Substitutions in a minibinder against a DUF1905 domain-containing protein

The target is a DUF1905 domain-containing protein from the Terrabacteria group, possibly a single domain of it: MHIVFDGEIIFWRGPAPWYFVTVPEVESREIKAISNVVTYGWGVIPVRVRIGDTEWKTSLFPKDDRYLVPIKADIRKAEQLEEGDEVTVELEIQE

The starting binder is a helical miniprotein of 85 residues: SNDIRTMIAFLQHVFKEGISDGDLYEEYSDYVKDNYGDVDEKEKEKLIRSYIKEDIKSFEELAKKYPDYKDLFNKMINKLKKLLQ

This is the structural model for those sequences.
Amino acid sequence: MHIVFDGEIIFWRGPAPWYFVTVPEVESREIKAISNVVTYGWGVIPVRVRIGDTEWKTSLFPKDDRYLVPIKADIRKAEQLEEGDEVTVELEIQE
Amino acid sequence: SNDIRTMIAFLQHVFKEGISDGDLYEEYSDYVKDNYGDVDEKEKEKLIRSYIKEDIKSFEELAKKYPDYKDLFNKMINKLKKLLQ
Repeated sequence: MHIVFDGEIIFWRGPAPWYFVTVPEVESREIKAISNVVTYGWGVIPVRVRIGDTEWKTSLFPKDDRYLVPIKADIRKAEQLEEGDEVTVELEIQE
Repeated sequence: SNDIRTMIAFLQHVFKEGISDGDLYEEYSDYVKDNYGDVDEKEKEKLIRSYIKEDIKSFEELAKKYPDYKDLFNKMINKLKKLLQ
């Protein structure tokens, strides 16, 4: 599954301080429809992500009927990203 | 919102993906920078350590409240304690 969307860098201090982009509602429903096939468990989904010139592997997290894309510090530094920045995100989920 | 489900999912990610101690420390470092701006390195380290200790306490309380996930929370507590060494 390949998904492209625009979103804002947000902060969530849950178990630890971390930054994310929220997957929009429509795209989140598409991901949820295949979640039982692709999840590690707890709805956590392995994913390949691209922002700008940077591509990396991470996991999607279910939150509030959507998914969060974690954007770790080395990625934020490479793409000069801060909280509130608008980004185009490409997701690839192996089915 | 259902914070416990998202917390469990995040912890599963931390251990499944093998998030390094350095990566985790860097997230606390960026958090301090974003909330306090540019402080001297001694004050920055003090704030980072303070937030790590706060999160350790929060996980200790979660382990009591949700004993079915005690081992997962204790694993995270131990990871955070390593950052304080």

The site spans several target strands, their loops and a helical stretch. Binder helix 1 lies against target W12, W18, W42, S59 and F61. Helix 2 runs past target P17, W18 and Y19 and presents acidic side chains to target R76 and K77, while helix 3 reaches target R13 and P15. Every structure described here, like every gain, loss or lack of change, is a computational estimate rather than a measurement. Each variant is made from and compared with the working design, the best sequence so far.

1. A9W enlarges a helix 1 alanine that only grazes target W42, V44, F61 and P62. Predicted binding is essentially unchanged, and A9 stays. The tryptophan packs against all of these residues and hydrogen bonds to the backbone of target W42, but binder M7 and F10 lose contact with target P15. The gain in one place may be offset by the loss in another.

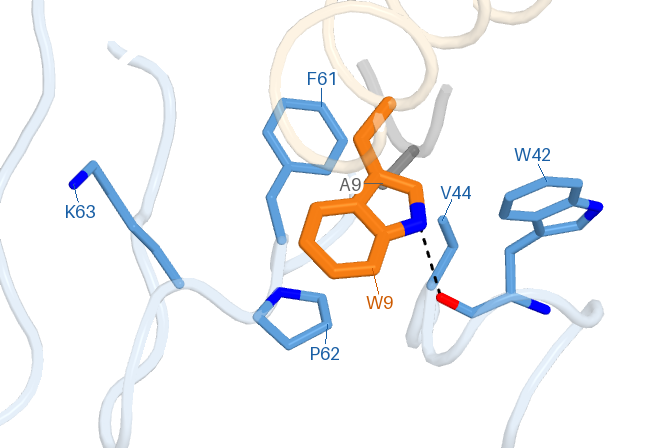
A9W is shown near target W42, V44, F61 and P62, with the old side chain in gray, the new one in orange and target residues in blue. These views use one predicted model apiece and draw its polar contacts as dashes; the text follows the consensus of the predictions, so the two can differ.

2. D34E lengthens a helix 2 aspartate that hydrogen bonds to target Y19. The variant scores level with the working design and is not kept. Glutamate retains the charge but only brushes Y19, which suggests that the original hydrogen bond contributes little.

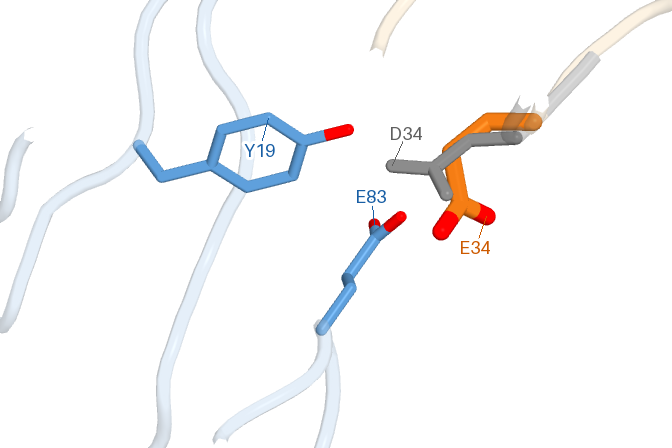
D34E is shown with target Y19 and E83.

3. H13W replaces a helix 1 histidine that rests on target S59 and hydrogen bonds to it. Predicted binding is stronger, and this becomes the working design. The tryptophan lies against target W18, S59 and P70 and hydrogen bonds to T58, while binder D23 gains a salt bridge to target K72. The indole ring may suit this partly nonpolar surface better than the more polar histidine does.

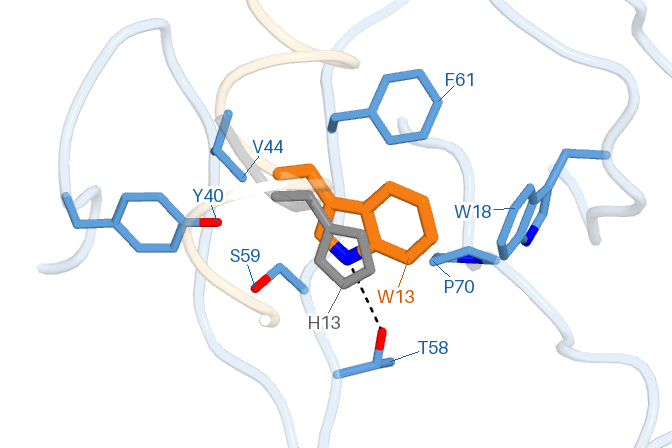
H13W is shown among target W18, T58, S59 and P70.

4. D30Q removes the charge from a helix 2 aspartate that forms a salt bridge with target R76. The calculation has no clear preference, so D30 remains. Glutamine makes only glancing contact with target Y19 and R76. The salt bridge appears dispensable, as is common where water competes for both charges.

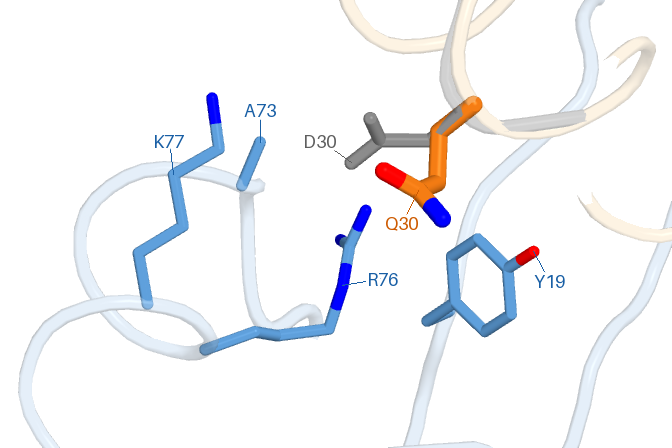
D30Q is shown beside target Y19, A73, R76 and K77.

5. E27A shortens a helix 2 glutamate that touches target W18, hydrogen bonds to the backbone of target A73 and pairs with target R76. Predicted affinity rises, and the substitution is carried forward. Alanine keeps only the W18 contact, while binder A9 settles against target F61, binder I19 reaches target K72, and binder D30 pairs with target K77. Stripping water from the glutamate may cost more than its polar bonds repay, or the smaller residue may let the helices seat better.

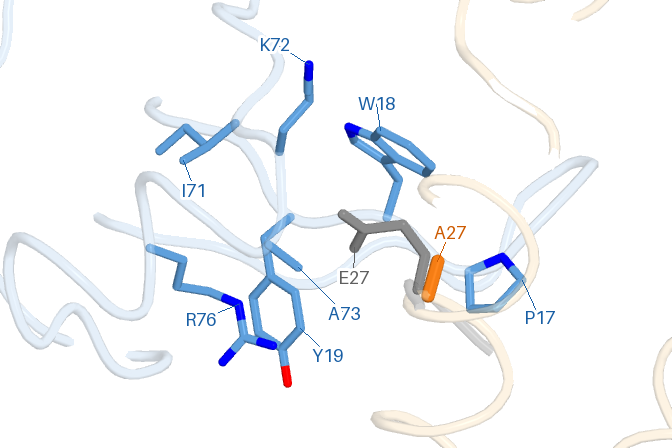
E27A is shown with target P17, W18, A73 and R76.

6. M7I exchanges a helix 1 methionine lying against target W12 and P15 for a branched residue. Predicted affinity holds steady, and M7 is retained. Isoleucine touches P15 without reaching W12, so nonpolar contact with the proline seems to be enough here.

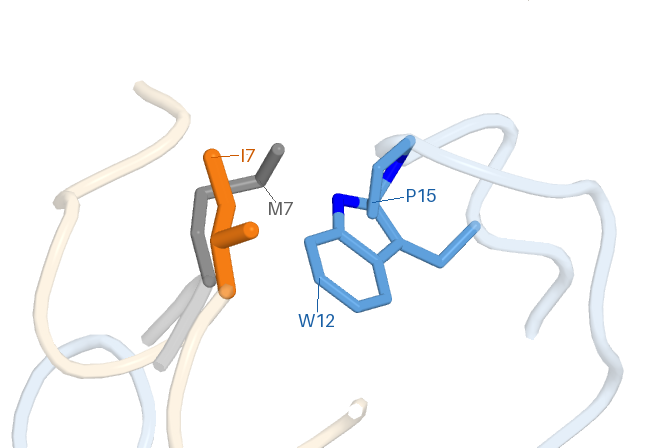
M7I is shown next to target W12 and P15.

7. W13A removes the helix 1 indole that contacts target W18, S59 and P70 and hydrogen bonds to T58. By the model, the variant is more likely to bind, and it becomes the working design. Alanine touches only S59, but binder E17, a helical turn away, now hydrogen bonds to target T58 and forms a salt bridge with target K72. Tryptophan may offer better packing than histidine, yet a small residue that leaves room for its neighbors seems better still.

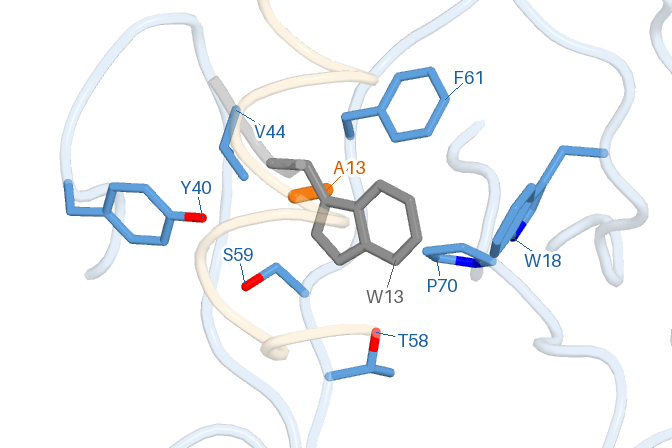
W13A is shown among target W18, T58, S59 and P70.

8. I19M alters an isoleucine that sits against target W18 from the loop between helices 1 and 2. Predicted binding is weaker, so I19 stays. Methionine still meets W18, but binder E17 loses its salt bridge to target K72 and binder D23 no longer packs against that lysine. The stiffer, branched isoleucine may hold the loop in a shape that supports these contacts.

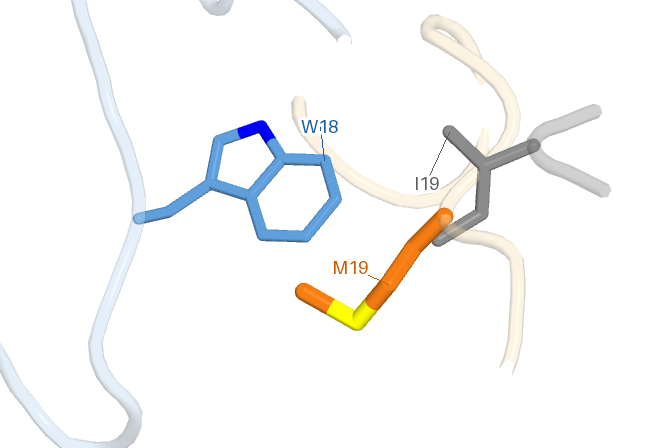
I19M is shown against target W18.

9. K79V replaces a helix 4 lysine that has no lasting contact with the target. The variant scores above the working design and takes its place. Valine makes no lasting contact either. Elsewhere, binder S20 and the backbone of binder G18 gain hydrogen bonds to target K72 as the salt bridge from binder E17 disappears. Binder D23 meets target W18 and no longer sits close to the like-charged target D74. An indirect effect on the fold is possible, but the contacts do not explain how position 79 would cause it.

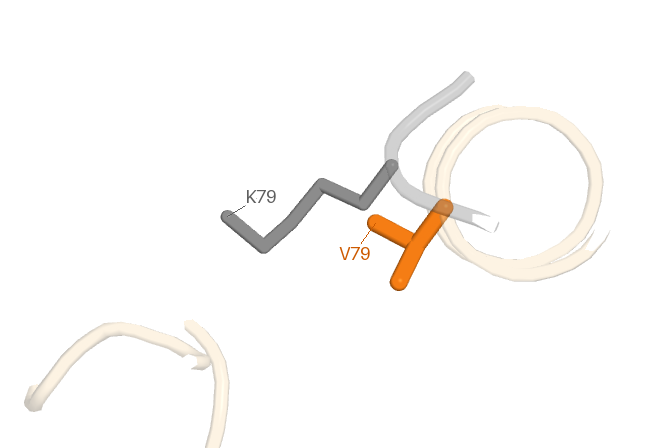
K79V is shown with no target residue close enough to be drawn.

10. S20P puts proline in place of a loop serine that hydrogen bonds to target K72. The calculation disfavors it, and S20 is kept. Proline rests on target W18, but K72 loses its bonds to the serine, the binder G18 backbone and binder D23. Lacking a hydroxyl and restricting the backbone, proline probably disrupts the polar arrangement around this lysine.

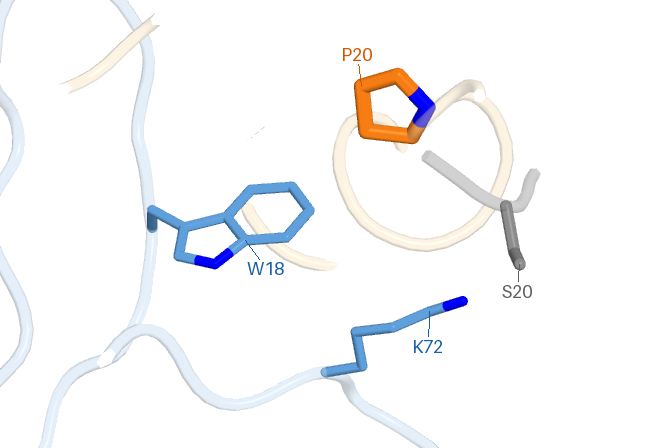
S20P is shown with target W18 and K72.

11. Y69R changes a loop tyrosine that leans on target W42. Predicted binding is about the same, and Y69 remains. Arginine also lies against W42, plausibly because its flat, charged end can cover an indole much as an aromatic ring does.

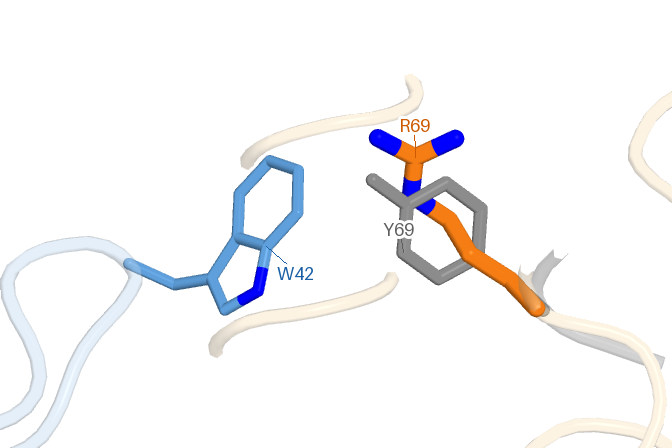
Y69R is shown beside target W42.

12. A13H returns the starting histidine to helix 1, where alanine touches target S59. Predicted affinity falls sharply, and A13 stays. Histidine now meets target F61 without recovering its earlier hydrogen bond to S59. Binder E17 loses its bond to target T58, and binder F10 and V14 lose contact with target P15 and W18, respectively. The polar ring may crowd the helix without the compensating packing that tryptophan supplies.

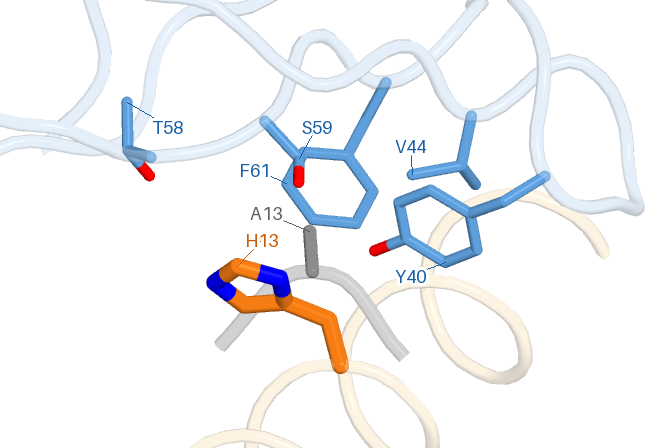
A13H is shown near target T58, S59 and F61.

13. M7Y introduces an aromatic ring where the helix 1 methionine contacts target P15. This variant scores below the working design and is set aside. Tyrosine keeps the contact, but binder F10 comes off target P15 and binder A13 comes off target S59. Since isoleucine is tolerated, the likely difficulty is a broad, rigid ring that displaces helix 1.

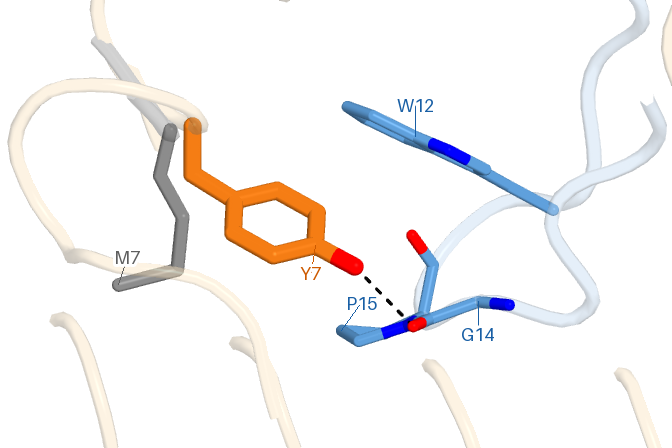
M7Y is shown with target W12, G14 and P15.

14. D30F replaces the helix 2 aspartate, which now hydrogen bonds to target Y19. By the model, binding is about as likely as before, and D30 is retained. Phenylalanine spreads over target F11, Y19 and E83, while binder S20 loses its bond to target K72. The added packing may roughly balance the lost polar contacts.

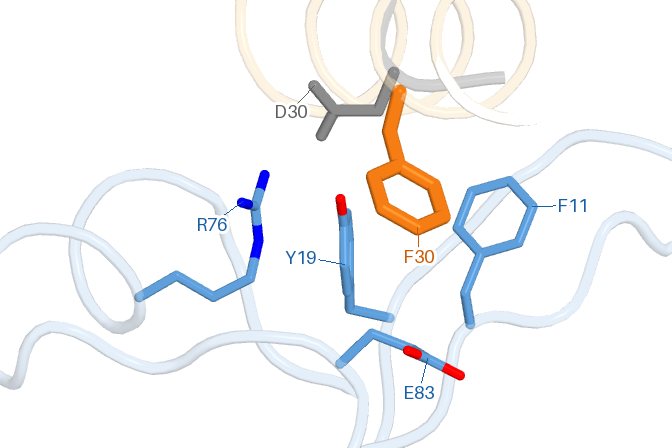
D30F is shown among target F11, Y19, R76 and E83.

15. Y31F removes the hydroxyl from a helix 2 tyrosine that lies against target F11 and R13. Predicted affinity hardly moves, so Y31 stays. Phenylalanine keeps the same partners, suggesting that the ring matters more than the hydroxyl. The bond from binder S20 to target K72 again disappears without evident cost.

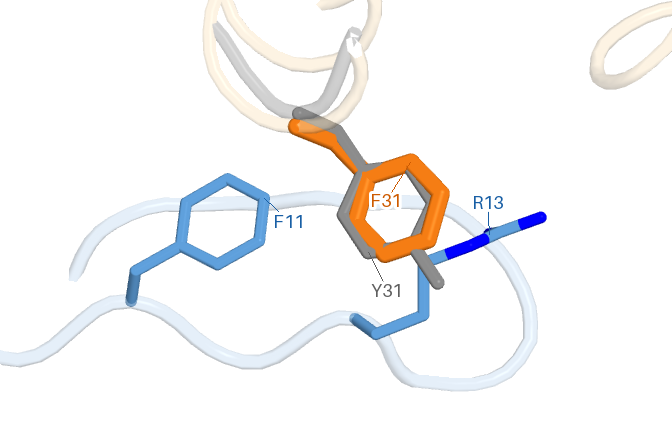
Y31F is shown against target F11 and R13.

16. D30V places a small branched residue where the helix 2 aspartate hydrogen bonds to target Y19. Predicted binding is far weaker, and D30 remains. Valine touches target F11 and Y19, binder S20 loses its bond to target K72, and binder D23 approaches the like-charged target D74. Glutamine and phenylalanine are tolerated here, so loss of charge is an unlikely cause. Valine branches close to the backbone and may strain the helix, though the contacts alone do not account for so large a drop.

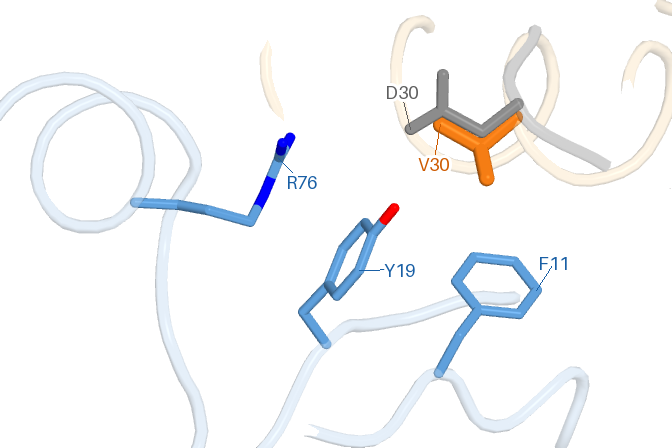
D30V is shown with target F11, Y19 and R76.

17. A27E restores the starting glutamate in helix 2, where alanine now rests on target P17. The calculation strongly disfavors the variant, and A27 is kept. Glutamate regains its contacts with target W18, A73 and R76. However, binder G18 and S20 lose their bonds to target K72, and binder D23 leaves target W18 and comes near target D74. As in variant 5, a long acidic side chain here seems to cost the surrounding interface more than it adds.

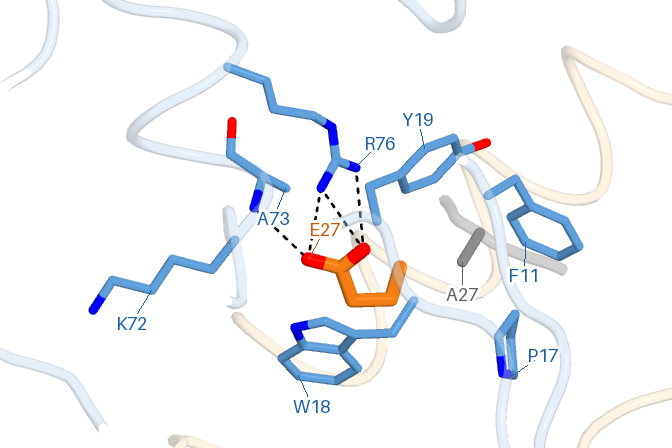
A27E is shown near target P17, W18, K72, A73 and R76.

The best design overall is variant 9, which carries H13A/E27A/K79V relative to the start. Its predicted binding is far stronger than that of the starting binder, and its interface is modelled with confidence.

Its sequence is: SNDIRTMIAFLQAVFKEGISDGDLYEAYSDYVKDNYGDVDEKEKEKLIRSYIKEDIKSFEELAKKYPDYKDLFNKMINVLKKLLQ

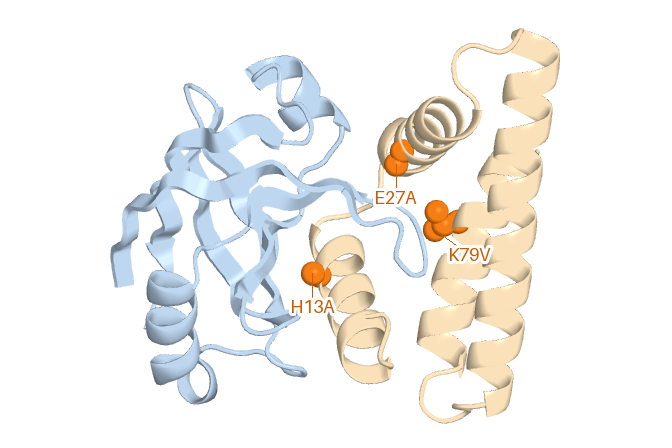
The whole final complex is shown with the target in pale blue, the binder in pale orange and the side chains that differ from the start as orange spheres.

The predictions favor a binder that covers the target's aromatic residues and prolines with nonpolar side chains. In the final model, binder F10 lies among target W12, P15, W18, F20 and F61, and binder V14, I19 and L24 gather around target W18. Of these binder positions only 19 is varied, and it prefers isoleucine to methionine. Binder position 7 accepts methionine or isoleucine against target P15, position 31 tyrosine or phenylalanine against target F11 and R13, and position 69 tyrosine or arginine against target W42. Polar contacts complete the modelled interface: binder G18, S20 and D23 surround target K72, binder E26 pairs with target R76 and K77, and binder D55 pairs with target R13.

The clearest preference is for alanine at binder positions 13 and 27, even though larger residues there make more direct contact. Valine is favored over lysine at position 79 for reasons that remain unclear, while extra bulk at 9, 30 or 34 brings no predicted benefit. The calculations argue most strongly against histidine at 13, glutamate at 27 and valine at 30, and also against tyrosine at 7, methionine at 19 and proline at 20.